Engineer: The target is a PqqD family chaperone from lasso peptide biosynthesis in Streptomyces, and the binder is a 68-residue minibinder.

Target sequence: MRLAQSVSTLDTDDGTVLLHERDGKFYQLNATGSEVLSRLLAGERLPDVVSGIAERSGAVRETVHRDVTALIDRLRGAGLVAP

Starting binder: MLEVEKIEEDGRTVYRVRVRSRDREEVLRQLAEFARKLADELDIEEFVEIDDSALGGGRYLPIRVEFE

Where does the binder sit?

Analyst: It lies along the target strand running from Gly24 to Leu29 and reaches the neighboring strands and helices. All structures here, and all verdicts on binding, are computed rather than measured.

Engineer: The first mutant combines Arg59Thr and Val65Tyr, in binder strands 4 and 5. What happens?

Analyst: Arg59 pairs backbones with target Gln28, and also hydrogen-bonds to it and rests against it. Val65 pairs with target Gly24 and touches Leu19. The mutant is predicted to impair binding. No reliable bound arrangement emerges; tyrosine may be too bulky, but either edit could be responsible.

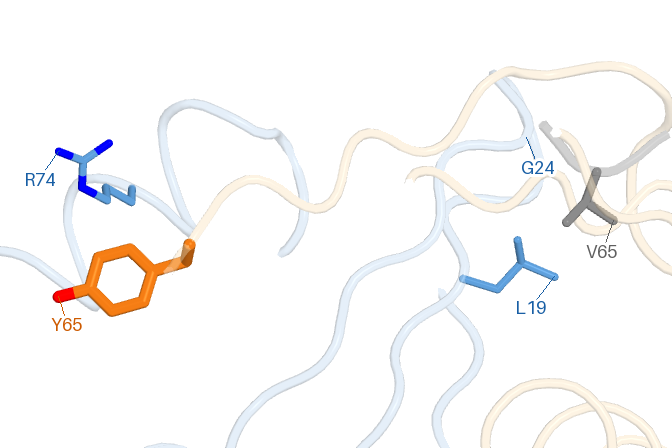
Val65Tyr, laid onto the earlier pose, with the old side chain gray, the new one orange, and target Leu19, Gly24 and Arg74 blue. Each close-up shows one of several predicted models, with close polar atoms joined by dashes; a bond that most other predictions lack is treated as absent in the text.

Engineer: What about Leu28Ile with Leu55Asp?

Analyst: Leu28, in helix 1, nestles against target Ser8, Thr9, Leu10 and Leu19, while loop residue Leu55 meets target Thr32 and Ile53. The pair is predicted to be damaging, so the start remains the running best. The binder's placement becomes uncertain, perhaps from altered branching in the helix or a charge against a largely nonpolar patch.

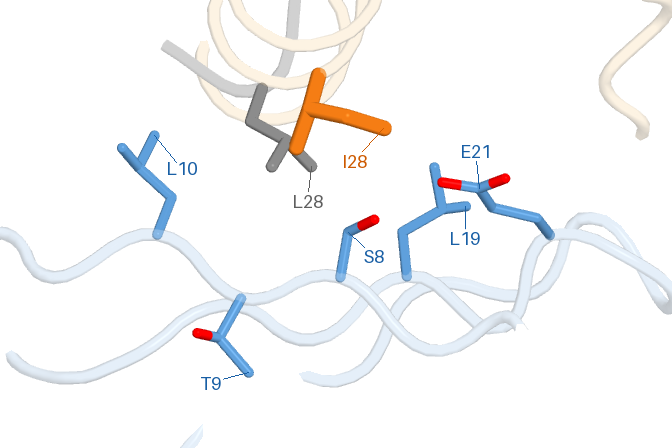
Leu28Ile beside target Ser8, Thr9, Leu10, Leu19 and Glu21.

Engineer: And Ala54Pro with Tyr60Glu?

Analyst: Ala54, in the loop, grazes target Asn30 and Thr32, and Tyr60, in strand 4, lies against target Lys25 and Tyr27. This mutant is predicted to improve binding and becomes the running best. Pro54 has no persistent contact, while Glu60 keeps both neighbors. Proline may stiffen the loop and glutamate may suit the nearby lysine, though their effects cannot be separated.

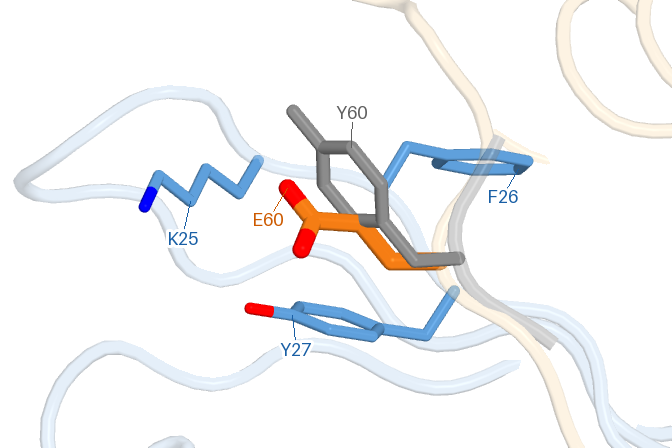
Tyr60Glu with target Lys25, Phe26 and Tyr27.

Engineer: How does Leu61His fare?

Analyst: Leu61, in the loop after strand 4, pairs backbones with target Phe26 and leans on it. The edit is predicted to be damaging and is dropped. Histidine keeps both contacts and adds a hydrogen bond to target Gln28. That bond probably fails to repay the cost of putting a polar ring against phenylalanine.

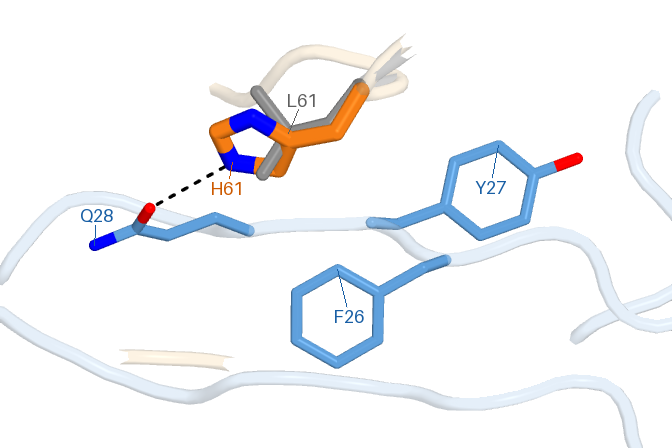
Leu61His with target Phe26, Tyr27 and Gln28.

Engineer: What does Ile50Pro do in strand 3?

Analyst: Ile50 touches target Val64 and Asp67. Proline is predicted to be tolerated, with no gain, so isoleucine stays. Pro50 has no lasting target contact, suggesting that the old contacts contribute little in this design.

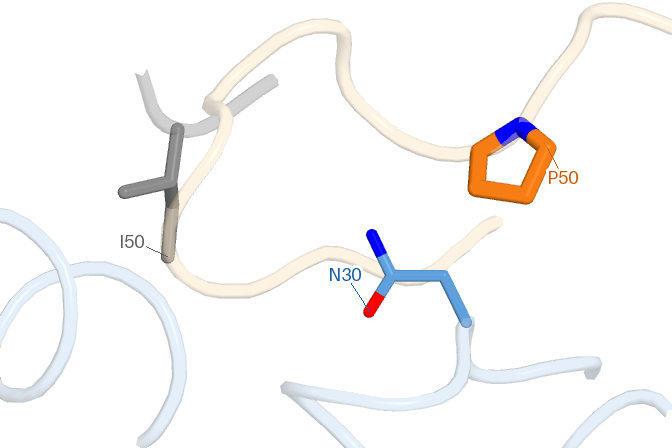
Ile50Pro near target Asn30, with the old binder laid onto the new pose.

Engineer: What about Leu31Trp with Val65Asn?

Analyst: Leu31, in helix 1, rests on target Phe26, and Val65 meets target Leu19 and Gly24. The mutant is predicted to impair binding severely and is discarded. It cannot be placed reliably on the target. Tryptophan may crowd the phenylalanine, and asparagine may be too polar beside the leucine.

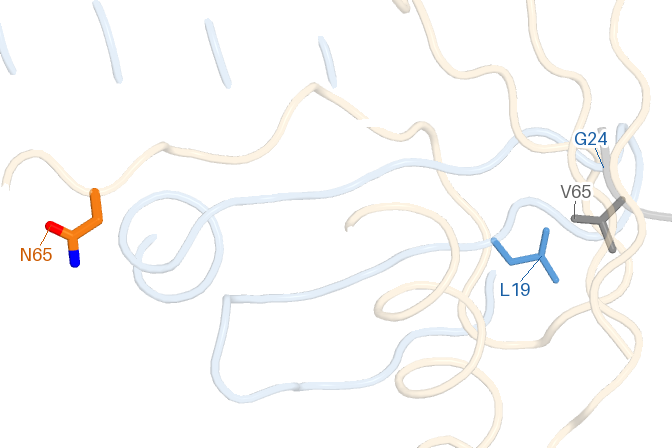
Val65Asn, laid onto the earlier pose, near target Leu19 and Gly24.

Engineer: And Glu49Tyr, in strand 3?

Analyst: Glu49 only brushes target Asp67. Binding is predicted to stay about the same, and the running best stands. Tyrosine makes the same marginal contact, so its ring apparently finds little to engage.

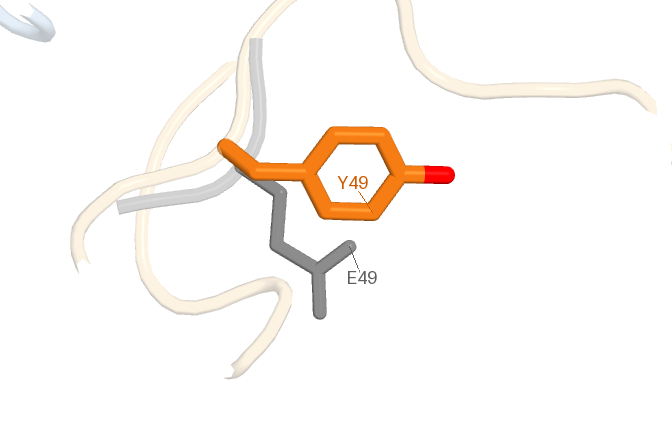
Glu49Tyr, with no target residue close enough to draw.

Engineer: How about Glu60Asp, Leu61Phe and Arg64Met together?

Analyst: Glu60 touches target Lys25 and Tyr27, Leu61 pairs with target Phe26, and Arg64, in strand 5, lies against target Gly24. The combination is predicted to be damaging and is set aside. Its bound position is uncertain. A shorter acid or a rigid ring might fit poorly along the target strand, but no single edit can be blamed.

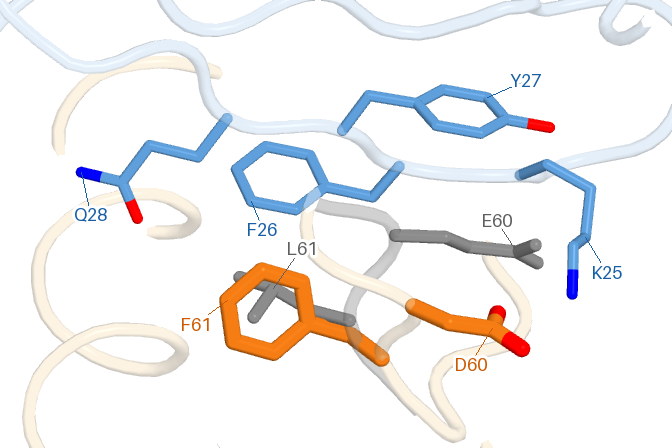
Leu61Phe and Glu60Asp with target Lys25, Phe26, Tyr27 and Gln28.

Engineer: What follows from Arg59His with Ile63Glu?

Analyst: Arg59 hydrogen-bonds to target Gln28, and Ile63, in strand 5, sits against target Phe26. This pair is predicted to be highly damaging, so neither edit is kept. There is no dependable model of the complex. Burying a carboxylate against phenylalanine is a plausible cause, although histidine may contribute.

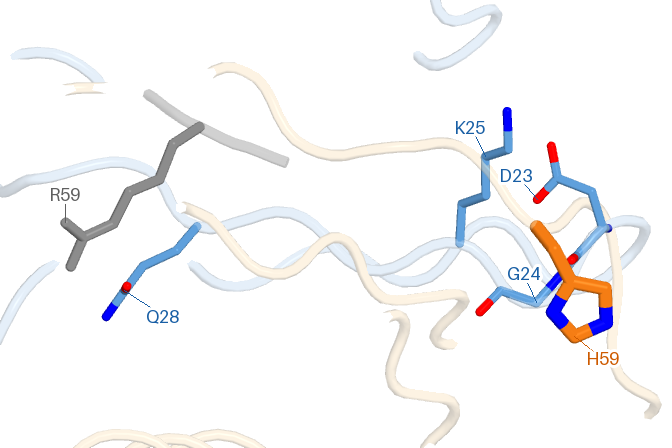
Arg59His, laid onto the earlier pose, with target Asp23, Gly24, Lys25 and Gln28.

Engineer: And Leu55Tyr with Gly58Ile?

Analyst: In the running best, Leu55 only skims target Thr32 and Ser57, and Gly58, in strand 4, hardly reaches target Gln28 and Leu29. The mutant is predicted to be advantageous, and both edits carry forward. Tyr55 lies against target Ala59, Val64 and Asp67, while Ile58 meets target Tyr27, Leu29, Leu71 and Arg74. Binder Ser53 also gains a backbone hydrogen bond to target Asn30. Together, the larger side chains probably fill space left open along the target's helices and strand.

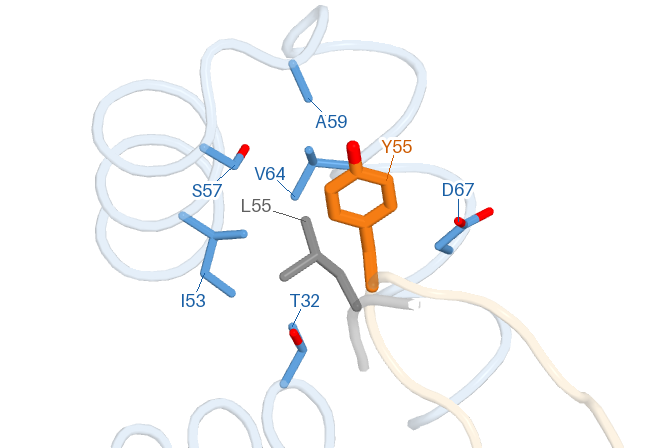
Leu55Tyr among target Thr32, Ile53, Ser57, Ala59, Val64 and Asp67.

Engineer: What do Arg59Leu and Ile63Phe do?

Analyst: Arg59 now holds target Gln28 only through the backbone, and Ile63 touches target Phe26. The edits are predicted to be tolerated, without benefit, and are not adopted. Both contacts persist, presumably because backbone pairing does not need arginine and phenylalanine keeps position 63 nonpolar.

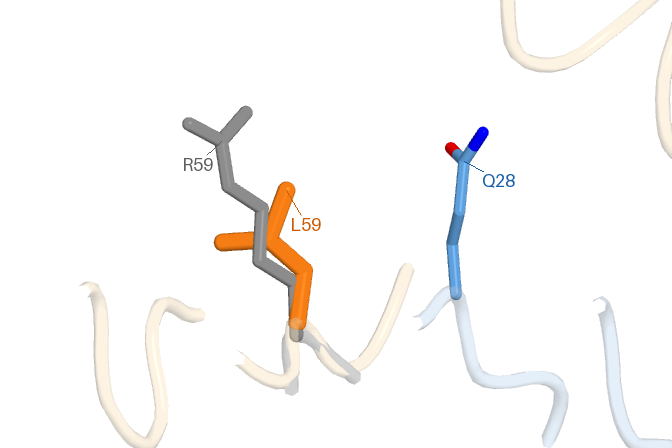
Arg59Leu beside target Gln28.

Engineer: How about Tyr55Met with Arg59Ile?

Analyst: Tyr55 covers target Ala59, Val64 and Asp67, and binder Arg59 pairs with target Gln28. Predicted binding is essentially unchanged, as is the running best. Met55 retains only target Asp67, while Ile59 keeps the pairing and also presses against Gln28. Gains and losses may offset each other.

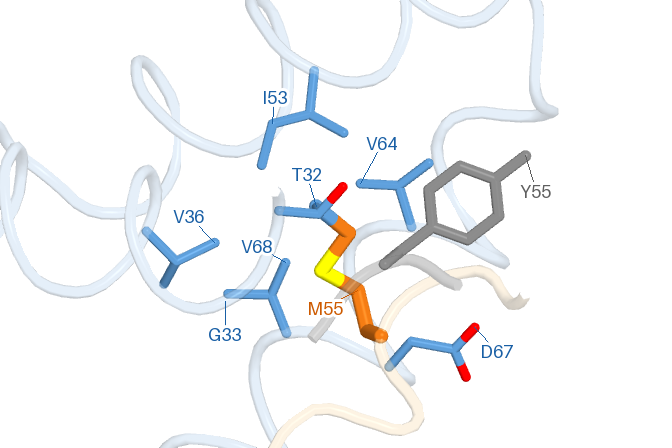
Tyr55Met with target residues including Thr32, Ile53, Val64 and Asp67.

Engineer: What happens with Leu28Ala?

Analyst: Leu28 spans target Ser8, Thr9, Leu10 and Leu19. Alanine is predicted to impair binding, so leucine stays. Ala28 reaches only target Leu10. Because this edit comes alone, it suggests fairly directly that the patch needs more nonpolar bulk than a methyl group supplies.

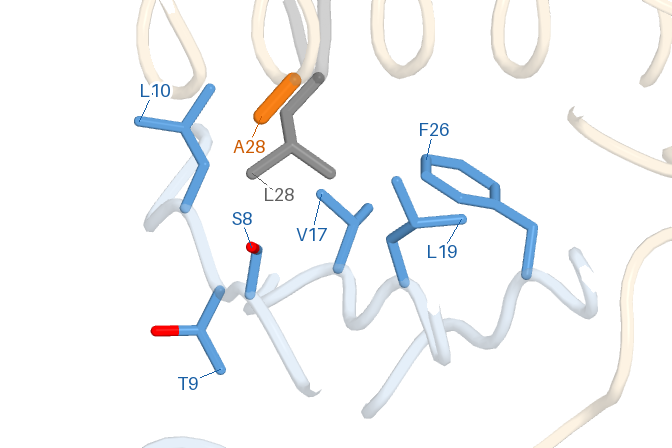
Leu28Ala with target Ser8, Thr9, Leu10, Val17, Leu19 and Phe26.

Engineer: And Glu49Leu, Ser53Ala and Leu61Met together?

Analyst: Glu49 has no stable contact. Loop residue Ser53 touches and hydrogen-bonds to target Asp67, with a backbone bond to target Asn30, and Leu61 sits on target Phe26. The trio is predicted to improve binding and becomes the running best. Leu49 shows no firm contact in this comparison, Ala53 loses only the Asp67 hydrogen bond, and Met61 keeps leucine's contacts. Binder Ala35 now meets target Phe26, while binder Tyr55 gains target Thr32 and a backbone bond to Asp67. The interface may settle more snugly, but the credit belongs to the set.

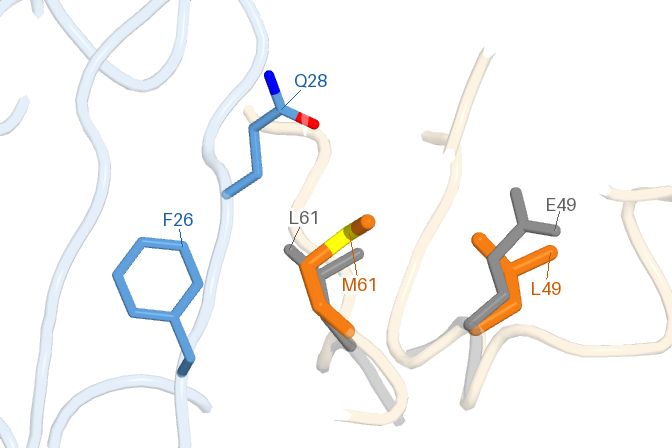
Leu61Met and Glu49Leu, with target Phe26 and Gln28.

Engineer: What about Ile44Pro?

Analyst: Ile44 sits in a loop with no consistent target contact. The edit is predicted to be advantageous and joins the running best. Proline makes no such contact either, so the contacts do not explain the gain. It may favor a useful loop shape.

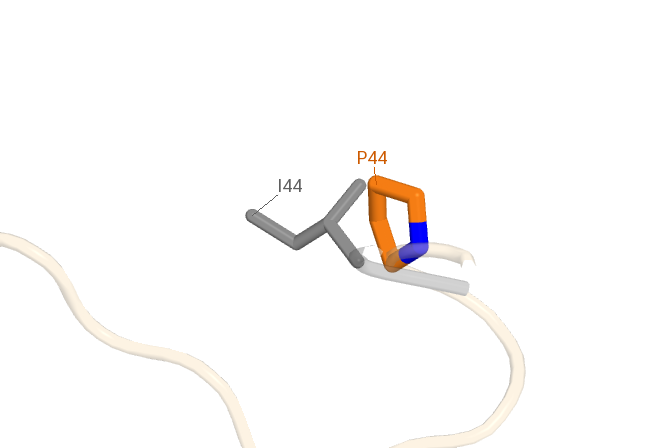
Ile44Pro, with no target residue near enough to draw.

Engineer: How does Leu42Tyr fare alongside Arg59Leu and Ile63Phe?

Analyst: Loop residue Leu42 has no regular partner on the target, while Arg59 and Ile63 meet target Gln28 and Phe26. The mutant is predicted to be damaging and is dropped. Contacts at the edited positions hold, but binder Ala35 loses target Phe26, and binder Leu49 and Asp51 no longer rest on target Arg74. The other two edits are neutral in an earlier design, which casts suspicion on Tyr42, though the background differs.

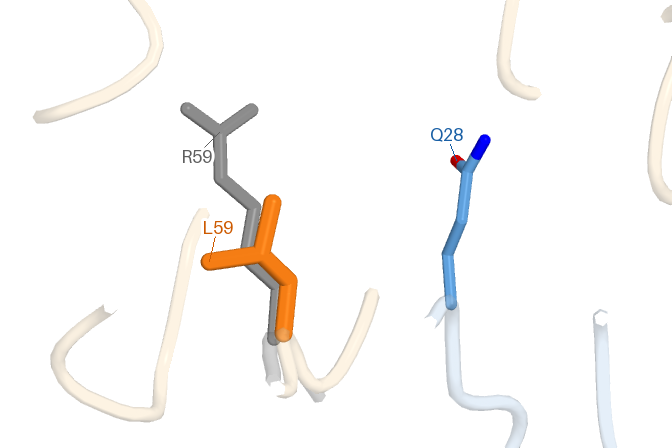
Arg59Leu next to target Gln28.

Engineer: And Glu25Arg with Arg59Leu?

Analyst: Glu25, in helix 1, grazes target Leu10, and Arg59 pairs with target Gln28. These edits are predicted to impair binding greatly and are not kept. Both contacts survive, but among shifts elsewhere, binder Asp51 loses its salt bridge to target Arg74. Charge reversal at position 25 is a possible cause, although the local contacts offer no explanation.

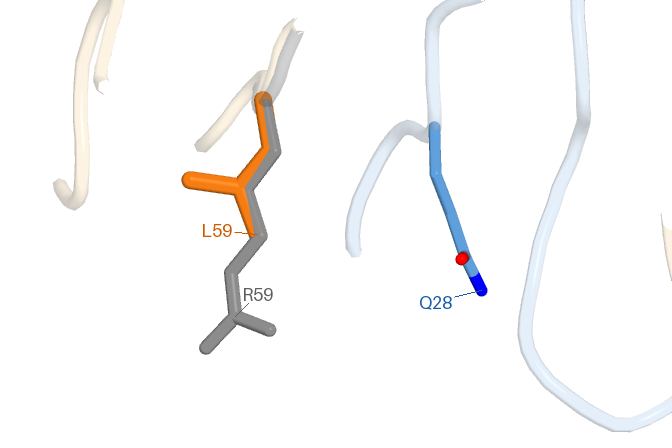
Arg59Leu with target Gln28.

Engineer: What about Ala32Trp, Arg36Thr and Phe67Ser?

Analyst: In helix 1, Ala32 touches target Val17 and Arg36 brushes target Asp14 and Gln28. Phe67, in strand 5, lies on target Leu19 and Glu21. The mutant is predicted to be severely damaging. Trp32 spreads across target Ser8 to Leu10, Val17 to Leu19 and Phe26, while binder Leu28 loses target Ser8, Thr9 and Leu10. Thr36 skims target Leu10 and Thr12, and Ser67 has no lasting contact. Tryptophan seems to displace the leucine while serine gives up nonpolar packing, though neither effect is isolated.

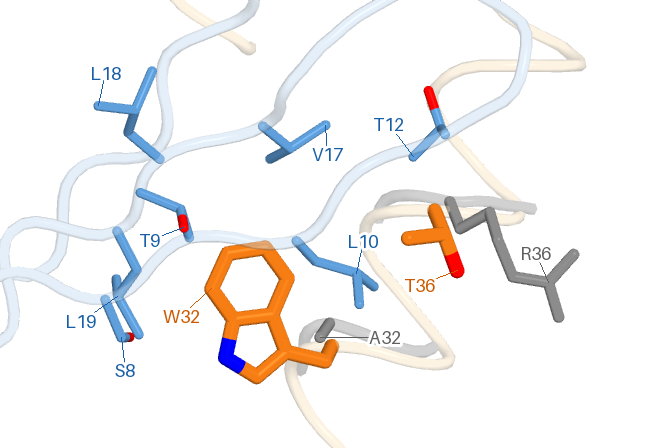
Ala32Trp and Arg36Thr, with the old binder laid onto the new pose, near target residues including Ser8, Leu10, Thr12, Val17 and Leu19.

Engineer: Which design is best overall?

Analyst: It carries Ile44Pro, Glu49Leu, Ser53Ala, Ala54Pro, Leu55Tyr, Gly58Ile, Tyr60Glu and Leu61Met. It is predicted to bind far better than the start, and its interface is modelled with confidence.

Final binder: MLEVEKIEEDGRTVYRVRVRSRDREEVLRQLAEFARKLADELDPEEFVLIDDAPYGGIREMPIRVEFE

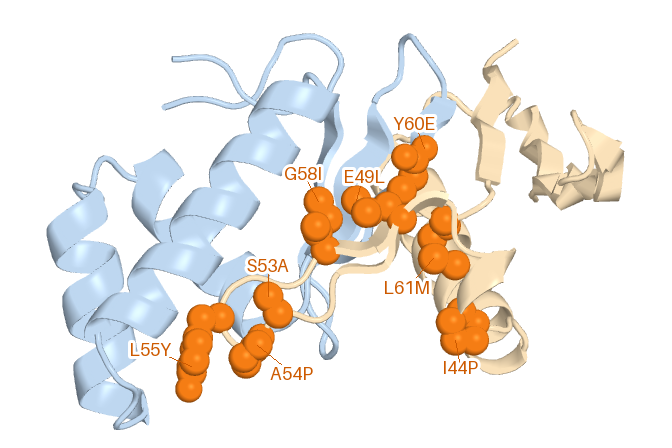
The whole final complex, with the target pale blue, the binder pale orange, and side chains that differ from the start as orange spheres.

Engineer: So what does this target want from a binder?

Analyst: The predictions favor backbone pairing from binder positions 57, 59, 61 and 65 to target Asn30, Gln28, Phe26 and Gly24, with nonpolar side chains around it. Binder Leu31, Ala35, Met61 and Ile63 surround target Phe26, and binder Leu28, Val65 and Phe67 cover target Leu19. Position 28 appears to need leucine's reach, with a small residue at 32 leaving it room.

Toward the target's helices, they favor binder Tyr55 and Ile58 as a pair, with binder Asp51 forming a salt bridge to target Arg74. Positions 55 and 59 allow some variation, and proline is favored at 44 even without a steady contact.

They argue against histidine at 61 and alanine at 28. With less certainty, since the edits come in combinations, they also disfavor polar residues at 63, 65 and 67, aspartate at 55, tryptophan at 31 or 32, and arginine at 25. An added hydrogen bond or a larger side chain is not expected to help if it compromises the nonpolar fit already there.